Researcher: The target is a putative VRR-NUC domain-containing protein from a viral metagenome: MAKIYSEEDLLNWIIGTRGLATMLGWKSLHIRPARAIKHGEETYRTPVSGDGEGFPDLLLARPPRLLLAEIKREDGKPSPQQSDWLDVLSRITNPPETFLWKPSDLDEIEEVLKW

The starting design is a 75-residue minibinder: GDDDDDDYYVEVTAYLNIDGEIIRIEVELPIDDDEDIEEVVARAQAEPAFRGIVFFDEDEEGGTAREALRRIFAA

This is the structural model for those sequences.
């Protein structure tokens, strides 16, 4: 299967300096799995609440909108943890907009972000 | 430019309040050459688009982060 874009390419296409979301005025956060932040030490303690494993990779904010998106290669699938997070997020009282985006979704991504 | 080749970022702890659920995540924030992490956190915290998100540079003390979360999410 010919892959035009990797996850990193898609991410950069969205939130890079000249990425689509950036050019349309969205503020972005690239999310990493929750883990200790070390200042030269092994780990700080104490996750508080919530398990970050499987949480979406990307947060885009342009008030009043807040979107959460998972970024995948074209042949990628959500992990069990990620599917669980998407399900949980869809069932809270005020669900955020959530997406699973692949390189083939560029037209959809554009339509979502233009709004 | 070569700004898209910026290697300078810091990982910062952030807390999301999604409909009352507080979710802890780690985020990458760009850092300027003469910025320290405290300045990066302040800049992110001041961003109106990130309303409802709390950023911390030193979450390992617990008490400071817990107090800040209490103030922000209680308001």
């Amino acid at each position: 299967m010919a892959k035009i874009y990797s996850e990193e390419d898609l991410l950069n296409w969205i939130i890079g300096t000249r990425g689509l979301a950036t050019m349309l005025g969205w503020k972005s956060l690239h999310i990493r799995p929750a883990r200790a932040i070390k200042h030269g030490e092994e780990t700080y303690r104490t996750p508080v609440s919530g398990d970050g494993e499987g949480f979406p990779d990307l947060l885009l904010a342009r008030p009043p909108r807040l979107l959460l998106a998972e970024i995948k290669r074209e042949d990628g699938k959500p992990s069990p943890q990620q599917s669980d997070w998407l399900d949980v997020l869809s069932r809270i009282t005020n669900p955020p907009e959530t997406f699973l985006w692949k390189p083939s979704d560029l037209d959809e991504i554009e339509e979502v972000l233009k709004w | 430019g070569d700004d898209d080749d910026d290697d300078y970022y810091v990982e910062v702890t952030a807390y999301l309040n999604i409909d009352g659920e507080i979710i802890r995540i780690e985020v990458e924030l760009p850092i300027d050459d003469d910025e320290d992490i405290e300045e990066v956190v302040a800049r992110a915290q001041a961003e109106p688009a990130f309303r409802g998100i709390v950023f911390f540079d030193e979450d390992e003390e617990g008490g400071t982060a817990r107090e800040a979360l209490r103030r922000i999410f209680a308001a």

How does it sit?

Modeller: All structures and outcomes here are computed, with no experimental backing. The binder's second strand pairs with the target backbone, E26 with target R32 and E28 with target H30. Binder L16, I23, I25 and V27 cover a hydrophobic surface that includes target L29, I31, F55 and W85. On the flanks, binder I18 meets target I92, and loop residue F50 rests against target K27, L29 and A61.

Researcher: Is D3Q+E47Y+P48Y+E60S harmful or helpful?

Modeller: Very harmful, by prediction, leaving no reliable placement. Of these loop residues, only E47 has a firm contact, with target K27. Adjacent tyrosines may disrupt that loop, though no change is isolated.

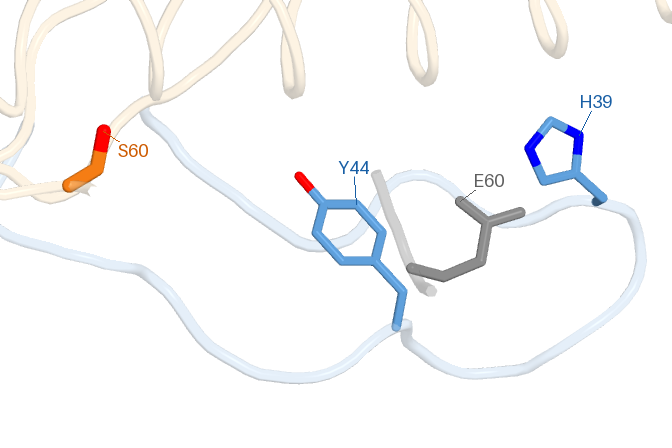
E60S overlaid on the earlier pose near target H39 and Y44, with the old side chain gray, the new orange and the target blue. Here and below, any dashes link polar atoms that lie close in one sampled model; the discussion ignores those that don't recur across predictions.

Researcher: Is binding lost with D4L+I25L?

Modeller: No, predicted binding improves, making this the incumbent, the design that further changes build on. The binder shifts, and loop position 4, previously free, reaches target L11, I15 and H30, plausibly because leucine suits that largely nonpolar patch. L25 keeps isoleucine's partners, target I31 and F55.

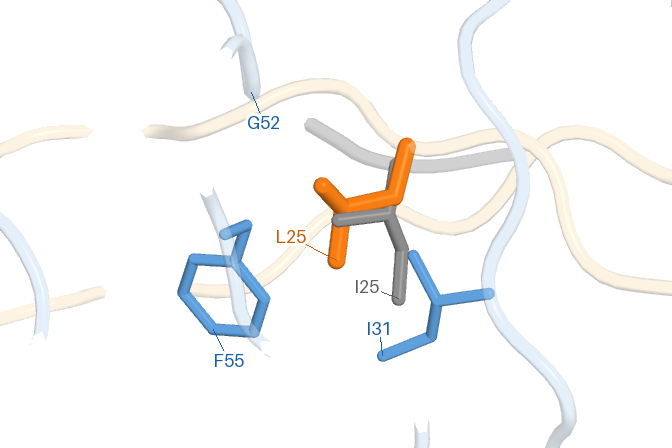
I25L beside target I31, G52 and F55.

Researcher: Would E11I+D19Y+R24M+V27I make the binder better?

Modeller: Probably not; it looks far worse, with no dependable docking. Tyrosine may break D19's hydrogen bond to target T93, and a larger residue 27 may crowd target L29 and I31.

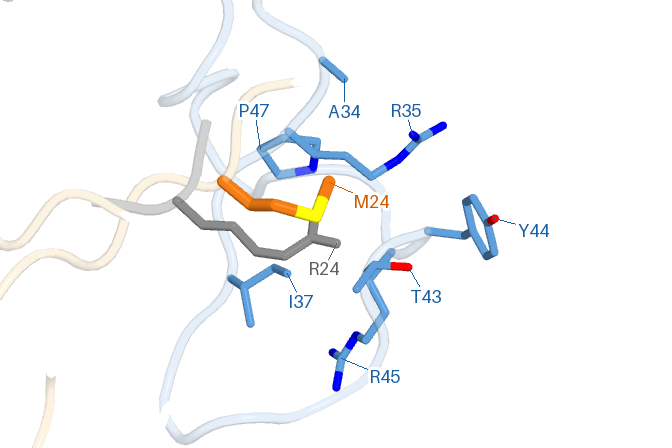
R24M near target A34, R35 and Y44.

Researcher: Is D5S+D19S+F50H+I53K harmful or helpful?

Modeller: Very harmful, apparently; no convincing complex is predicted. In the incumbent, D5 and D19 hydrogen-bond to target T17 and T93, while F50 covers target L29, L59 and A61 with I53 nearby. Histidine and lysine probably suit that greasy patch poorly.

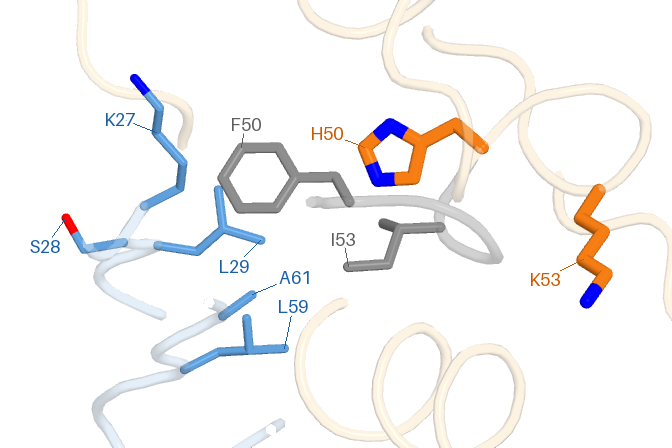
F50H+I53K overlaid on the earlier pose near target K27, L29, L59 and A61.

Researcher: Is binding lost with E21K+I22L+I23V+V27A?

Modeller: No, a gain is predicted, and this becomes the incumbent. Along the second strand, K21 newly reaches target S49, and L22 turns a glancing contact into packing against target V48 and backbone pairing with S49. V23 retains target W85, while A27 keeps target L29 but releases I31. Smaller side chains may let the strand settle closer.

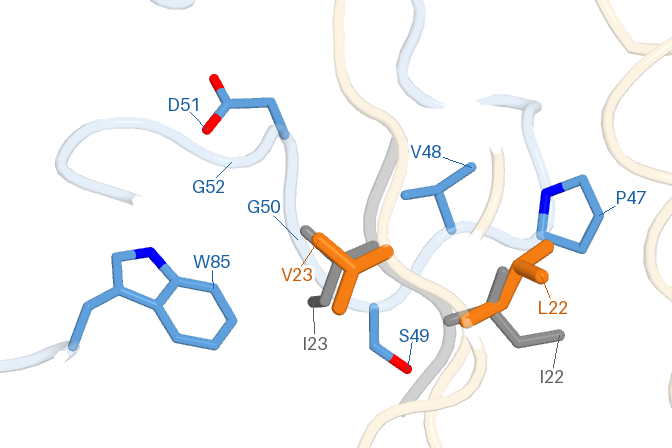
I23V+I22L near target V48, S49 and W85.

Researcher: Would D2N+L4Y+L22I+E28W improve it?

Modeller: Probably not; it looks worse. Positions 2 and 4 still only graze the target, and I22 loses target V48. W28 keeps the backbone pairing and spreads over target H30, I31 and R32, but that may not repay the lost salt bridge to R32.

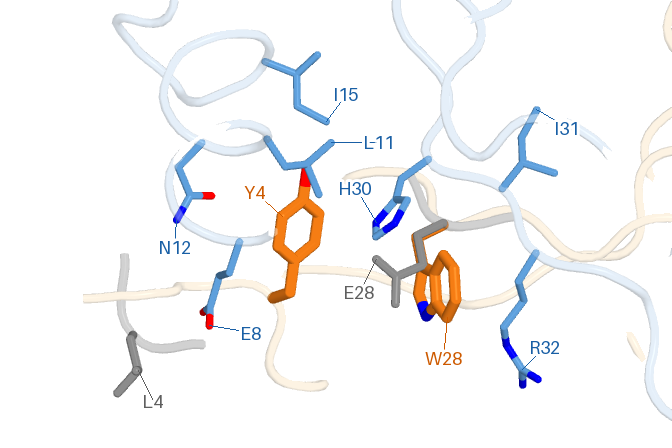
E28W+L4Y near target H30, R32, N12 and I15.

Researcher: Is I18L+V23W+I53M harmful or helpful?

Modeller: Severely harmful in the prediction, which cannot place the binder reliably. I18 nestles among target F55, W85, L89 and I92, and V23 also meets W85, so tryptophan may overfill a shared space. I53 has only a faint contact with target L59 to lose.

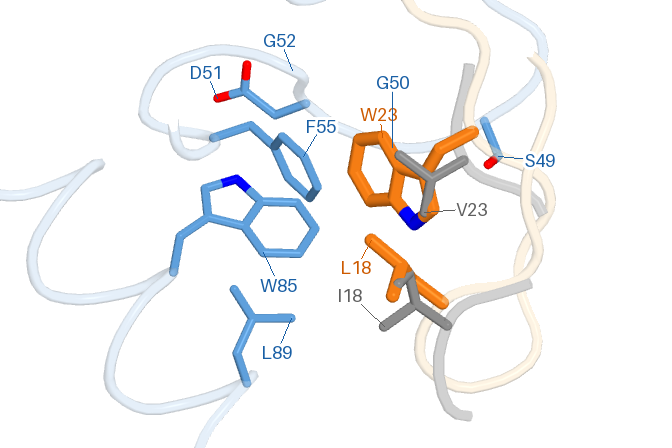
V23W+I18L near target F55, W85 and L89.

Researcher: Is binding lost with E11P+E28D+L69A?

Modeller: No, modelled binding improves, giving a new incumbent. The shorter D28 preserves both the pairing with target H30 and the salt bridge to R32. P11 gives up a salt bridge to target R35, and A69 leaves target P47. The binder shifts, bringing L4 onto target I15 and I53 onto target L59, but L22's backbone pairing goes. These mixed contacts don't clearly explain the gain.

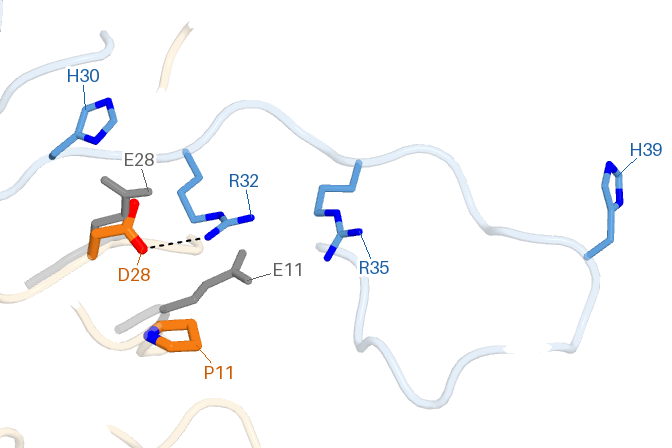
E28D+E11P near target H30, R32 and R35.

Researcher: Would L16V+L25M+E61D make the binder better?

Modeller: Probably not; it looks much worse. Valine on the first strand loses target F55, perhaps being too short, and D19 stops hydrogen-bonding to target T93 as the binder moves. M25 retains target I31 and F55, and position 61 stays unengaged.

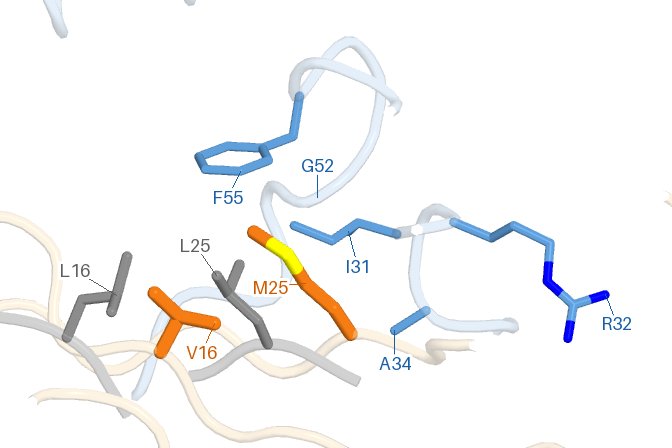
L25M+L16V near target I31 and F55.

Researcher: Is D5P+I31A+D33P+R66T harmful or helpful?

Modeller: Helpful, by prediction, and it takes over as incumbent. None of the new residues holds a steady contact, and helix position 66 loses its salt bridge to target D51. The binder repositions, with L4 leaving its patch and D7 meeting target G16 and hydrogen-bonding to T17. The benefit may be indirect, perhaps from prolines stiffening the loops.

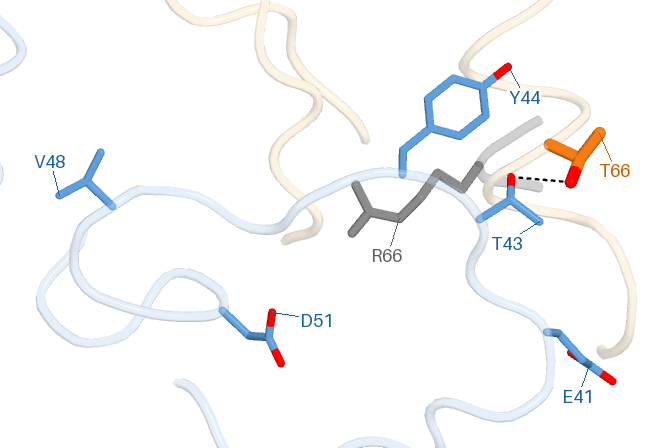
R66T near target Y44, V48 and D51.

Researcher: Is binding lost with L4F+L25I+E26R?

Modeller: Yes, predicted binding falls sharply. R26 keeps the backbone pairing but loses glutamate's salt bridge to target R32 and its contact with R35. A positive charge beside those arginines is probably unwelcome. F4 finds no partner, and I25 still touches target I31 and F55.

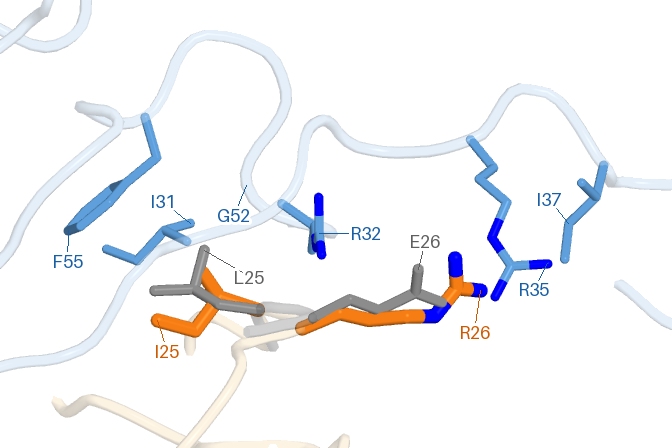
E26R+L25I near target I31, R32, R35 and F55.

Researcher: Would D6N+I18M+F50T+E58D improve it?

Modeller: Probably not; it looks far worse, and its placement is uncertain. Threonine likely cannot fill F50's space against target L59 and A61. Methionine may also disturb I18's fit with target W85, L89 and I92, and aspartate may fall short of E58's salt-bridge partner, target R32.

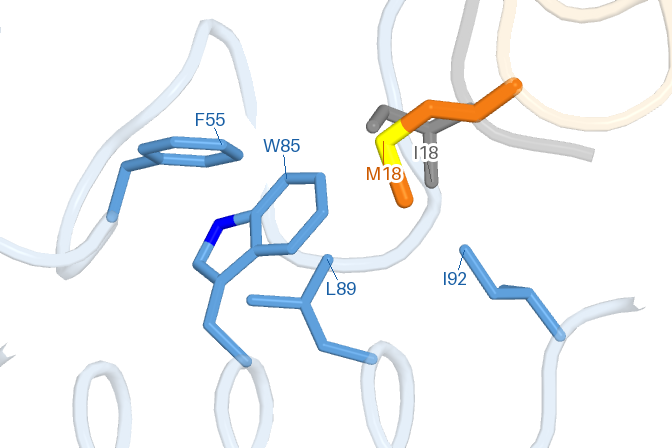
I18M overlaid on the earlier pose near target W85, L89 and I92.

Researcher: Is P11V+E26M+E58S harmful or helpful?

Modeller: Very harmful, apparently, with no trustworthy complex predicted. P11 only brushes target R32, but E26 and E58 both form salt bridges with it, so removing their charges is the likeliest cause.

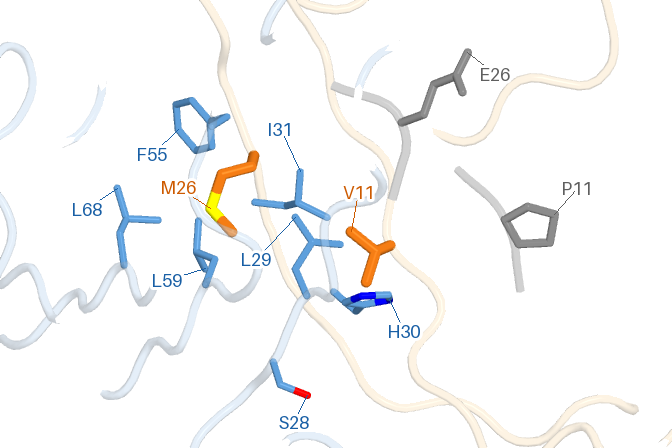
E26M+P11V overlaid on the earlier pose, with target L29, H30 and I31.

Researcher: Is binding lost with L4D+D6Y+R51E+T66V?

Modeller: No, it's predicted to be roughly preserved, and the incumbent stays. D4 hydrogen-bonds to target H30, and the formerly idle position 6 lies against target I15 and H30. The accompanying shift pulls D7 off target G16 and I18 off target L89, perhaps cancelling those gains. Positions 51 and 66 remain free.

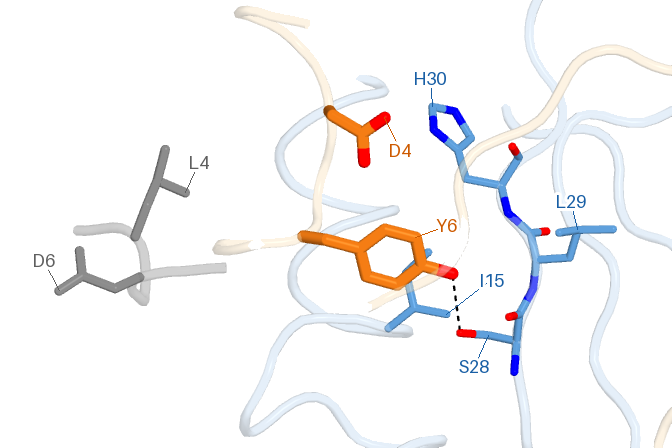
D6Y+L4D near target I15, S28 and H30, with the old binder overlaid on the new pose.

Researcher: Would L22I+A27V+E47D+E67A make the binder better?

Modeller: Probably not; it looks far worse. V27 keeps target I31 but loses alanine's contact with target L29 and its backbone hydrogen bond to R32. E26 and E58 also lose their salt bridges to that arginine, suggesting that the extra bulk disturbs the strand's fit. D47 does gain a salt bridge to target K27, while positions 22 and 67 make little or no contact.

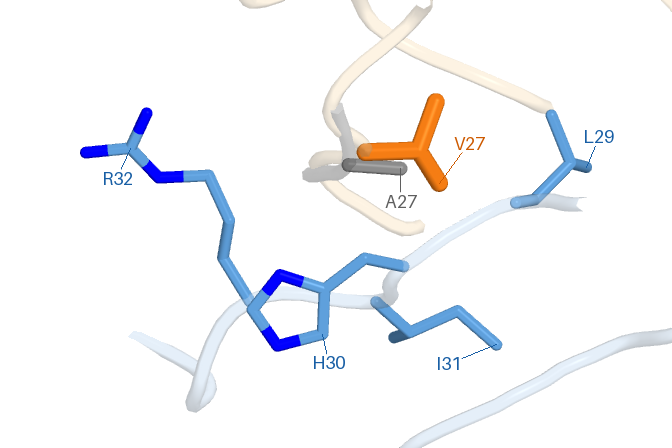
A27V beside target L29, I31 and R32.

Researcher: Is D28V+L29M harmful or helpful?

Modeller: Strongly harmful, by prediction. V28 still pairs with target H30 but cannot form aspartate's salt bridge to R32. The binder shifts, and E26's salt bridge and A27's hydrogen bond to that arginine go too. Binder M29 keeps target L29, so the lost charge seems the likelier cause.

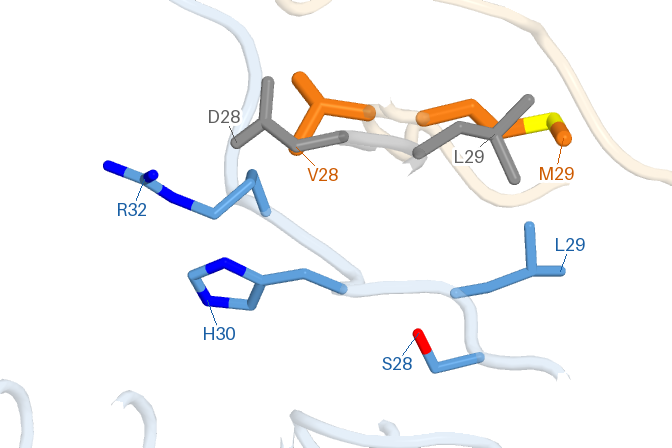
D28V+L29M near target L29, H30 and R32.

Researcher: Is binding lost with D6S+R24M+E47Y+A65Y?

Modeller: Yes, expected binding drops steeply, with no credible docking. Only E47 has a firm contact to lose, with target K27. Both variants carrying E47Y fare very badly, which suggests that tyrosine fits poorly there, though neither isolates it.

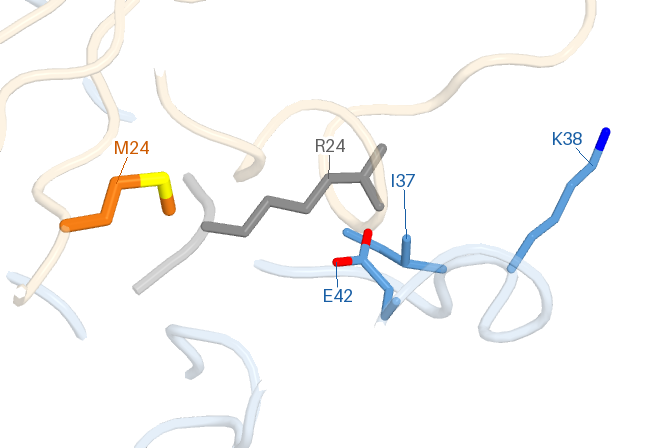
R24M overlaid on the earlier pose near target I37, K38 and E42.

Researcher: Would L4I+R24K improve it?

Modeller: Probably not; it looks worse. Position 4 loses only a faint touch on target N12. Position 24 goes from skimming target K38 to resting on V48, and D19 regains hydrogen bonding to target T93. The contacts don't explain the decline.

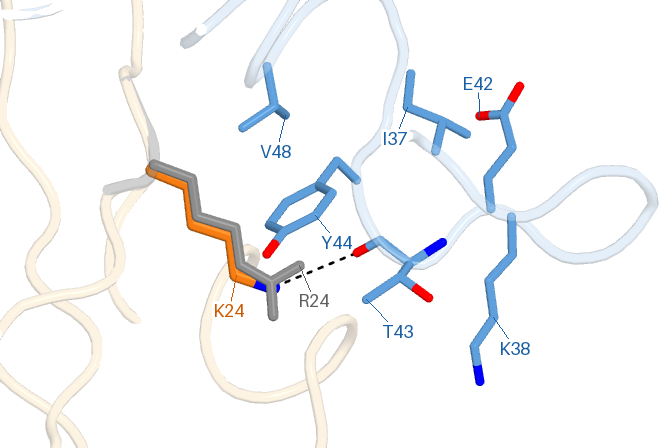
R24K near target K38 and V48.

Researcher: Is L4V+D19L+L22F+E26Q harmful or helpful?

Modeller: Harmful, the prediction suggests. V4 stays marginal, L19 adds target V88 to I92, and F22 gains target T46 and V48 plus backbone pairing with S49. But neutral Q26 loses the salt bridge to target R32 and the contact with R35, which may outweigh the added packing.

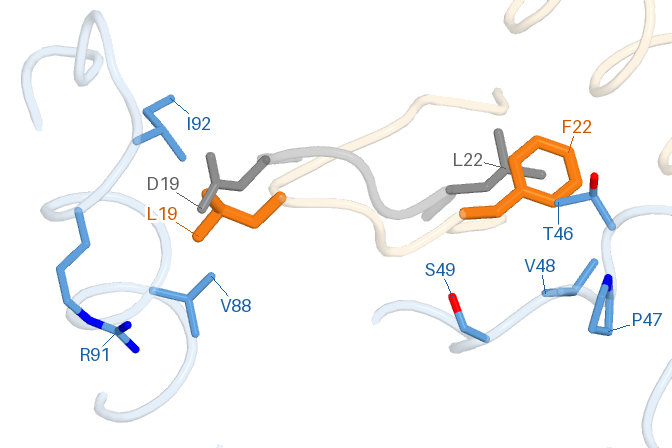
L22F+D19L near target T46, V48, V88 and I92.

Researcher: Which design comes out best overall?

Modeller: The one carrying D4L+I25L, E21K+I22L+I23V+V27A, E11P+E28D+L69A and D5P+I31A+D33P+R66T. Its interface is confidently modelled and predicted to be far better than the starting one. Its sequence is: GDDLPDDYYVPVTAYLNIDGKLVRLEADLPADPDEDIEEVVARAQAEPAFRGIVFFDEDEEGGTATEAARRIFAA

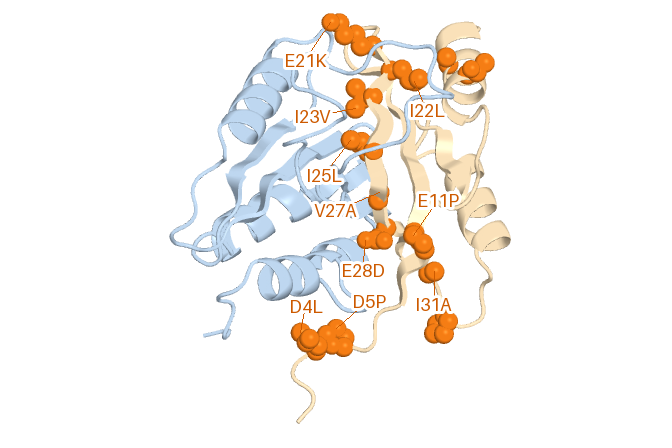
The final complex, with the target pale blue, the binder pale orange and side chains that differ from the start as orange spheres.

Researcher: What does this target want from a binder?

Modeller: The changes come in groups, so individual preferences are inferred. The predictions favor a strand paired with the backbone of target H30 and R32, with acidic side chains at binder positions 26, 28 and 58 around that arginine. Either glutamate or aspartate serves at 28.

They also favor closely sized hydrophobic residues: A27 against target L29 and I31, L16 and L25 against target F55, I18 and V23 against target W85, and F50 over target L59 and A61, with E47 beside target K27.

They disfavor neutralizing or reversing the acids around target R32, adding bulk at binder positions 23, 27 or 47, shortening L16, and making F50 smaller or polar. Extra contacts at the edges are not expected to make up for a weakened centre.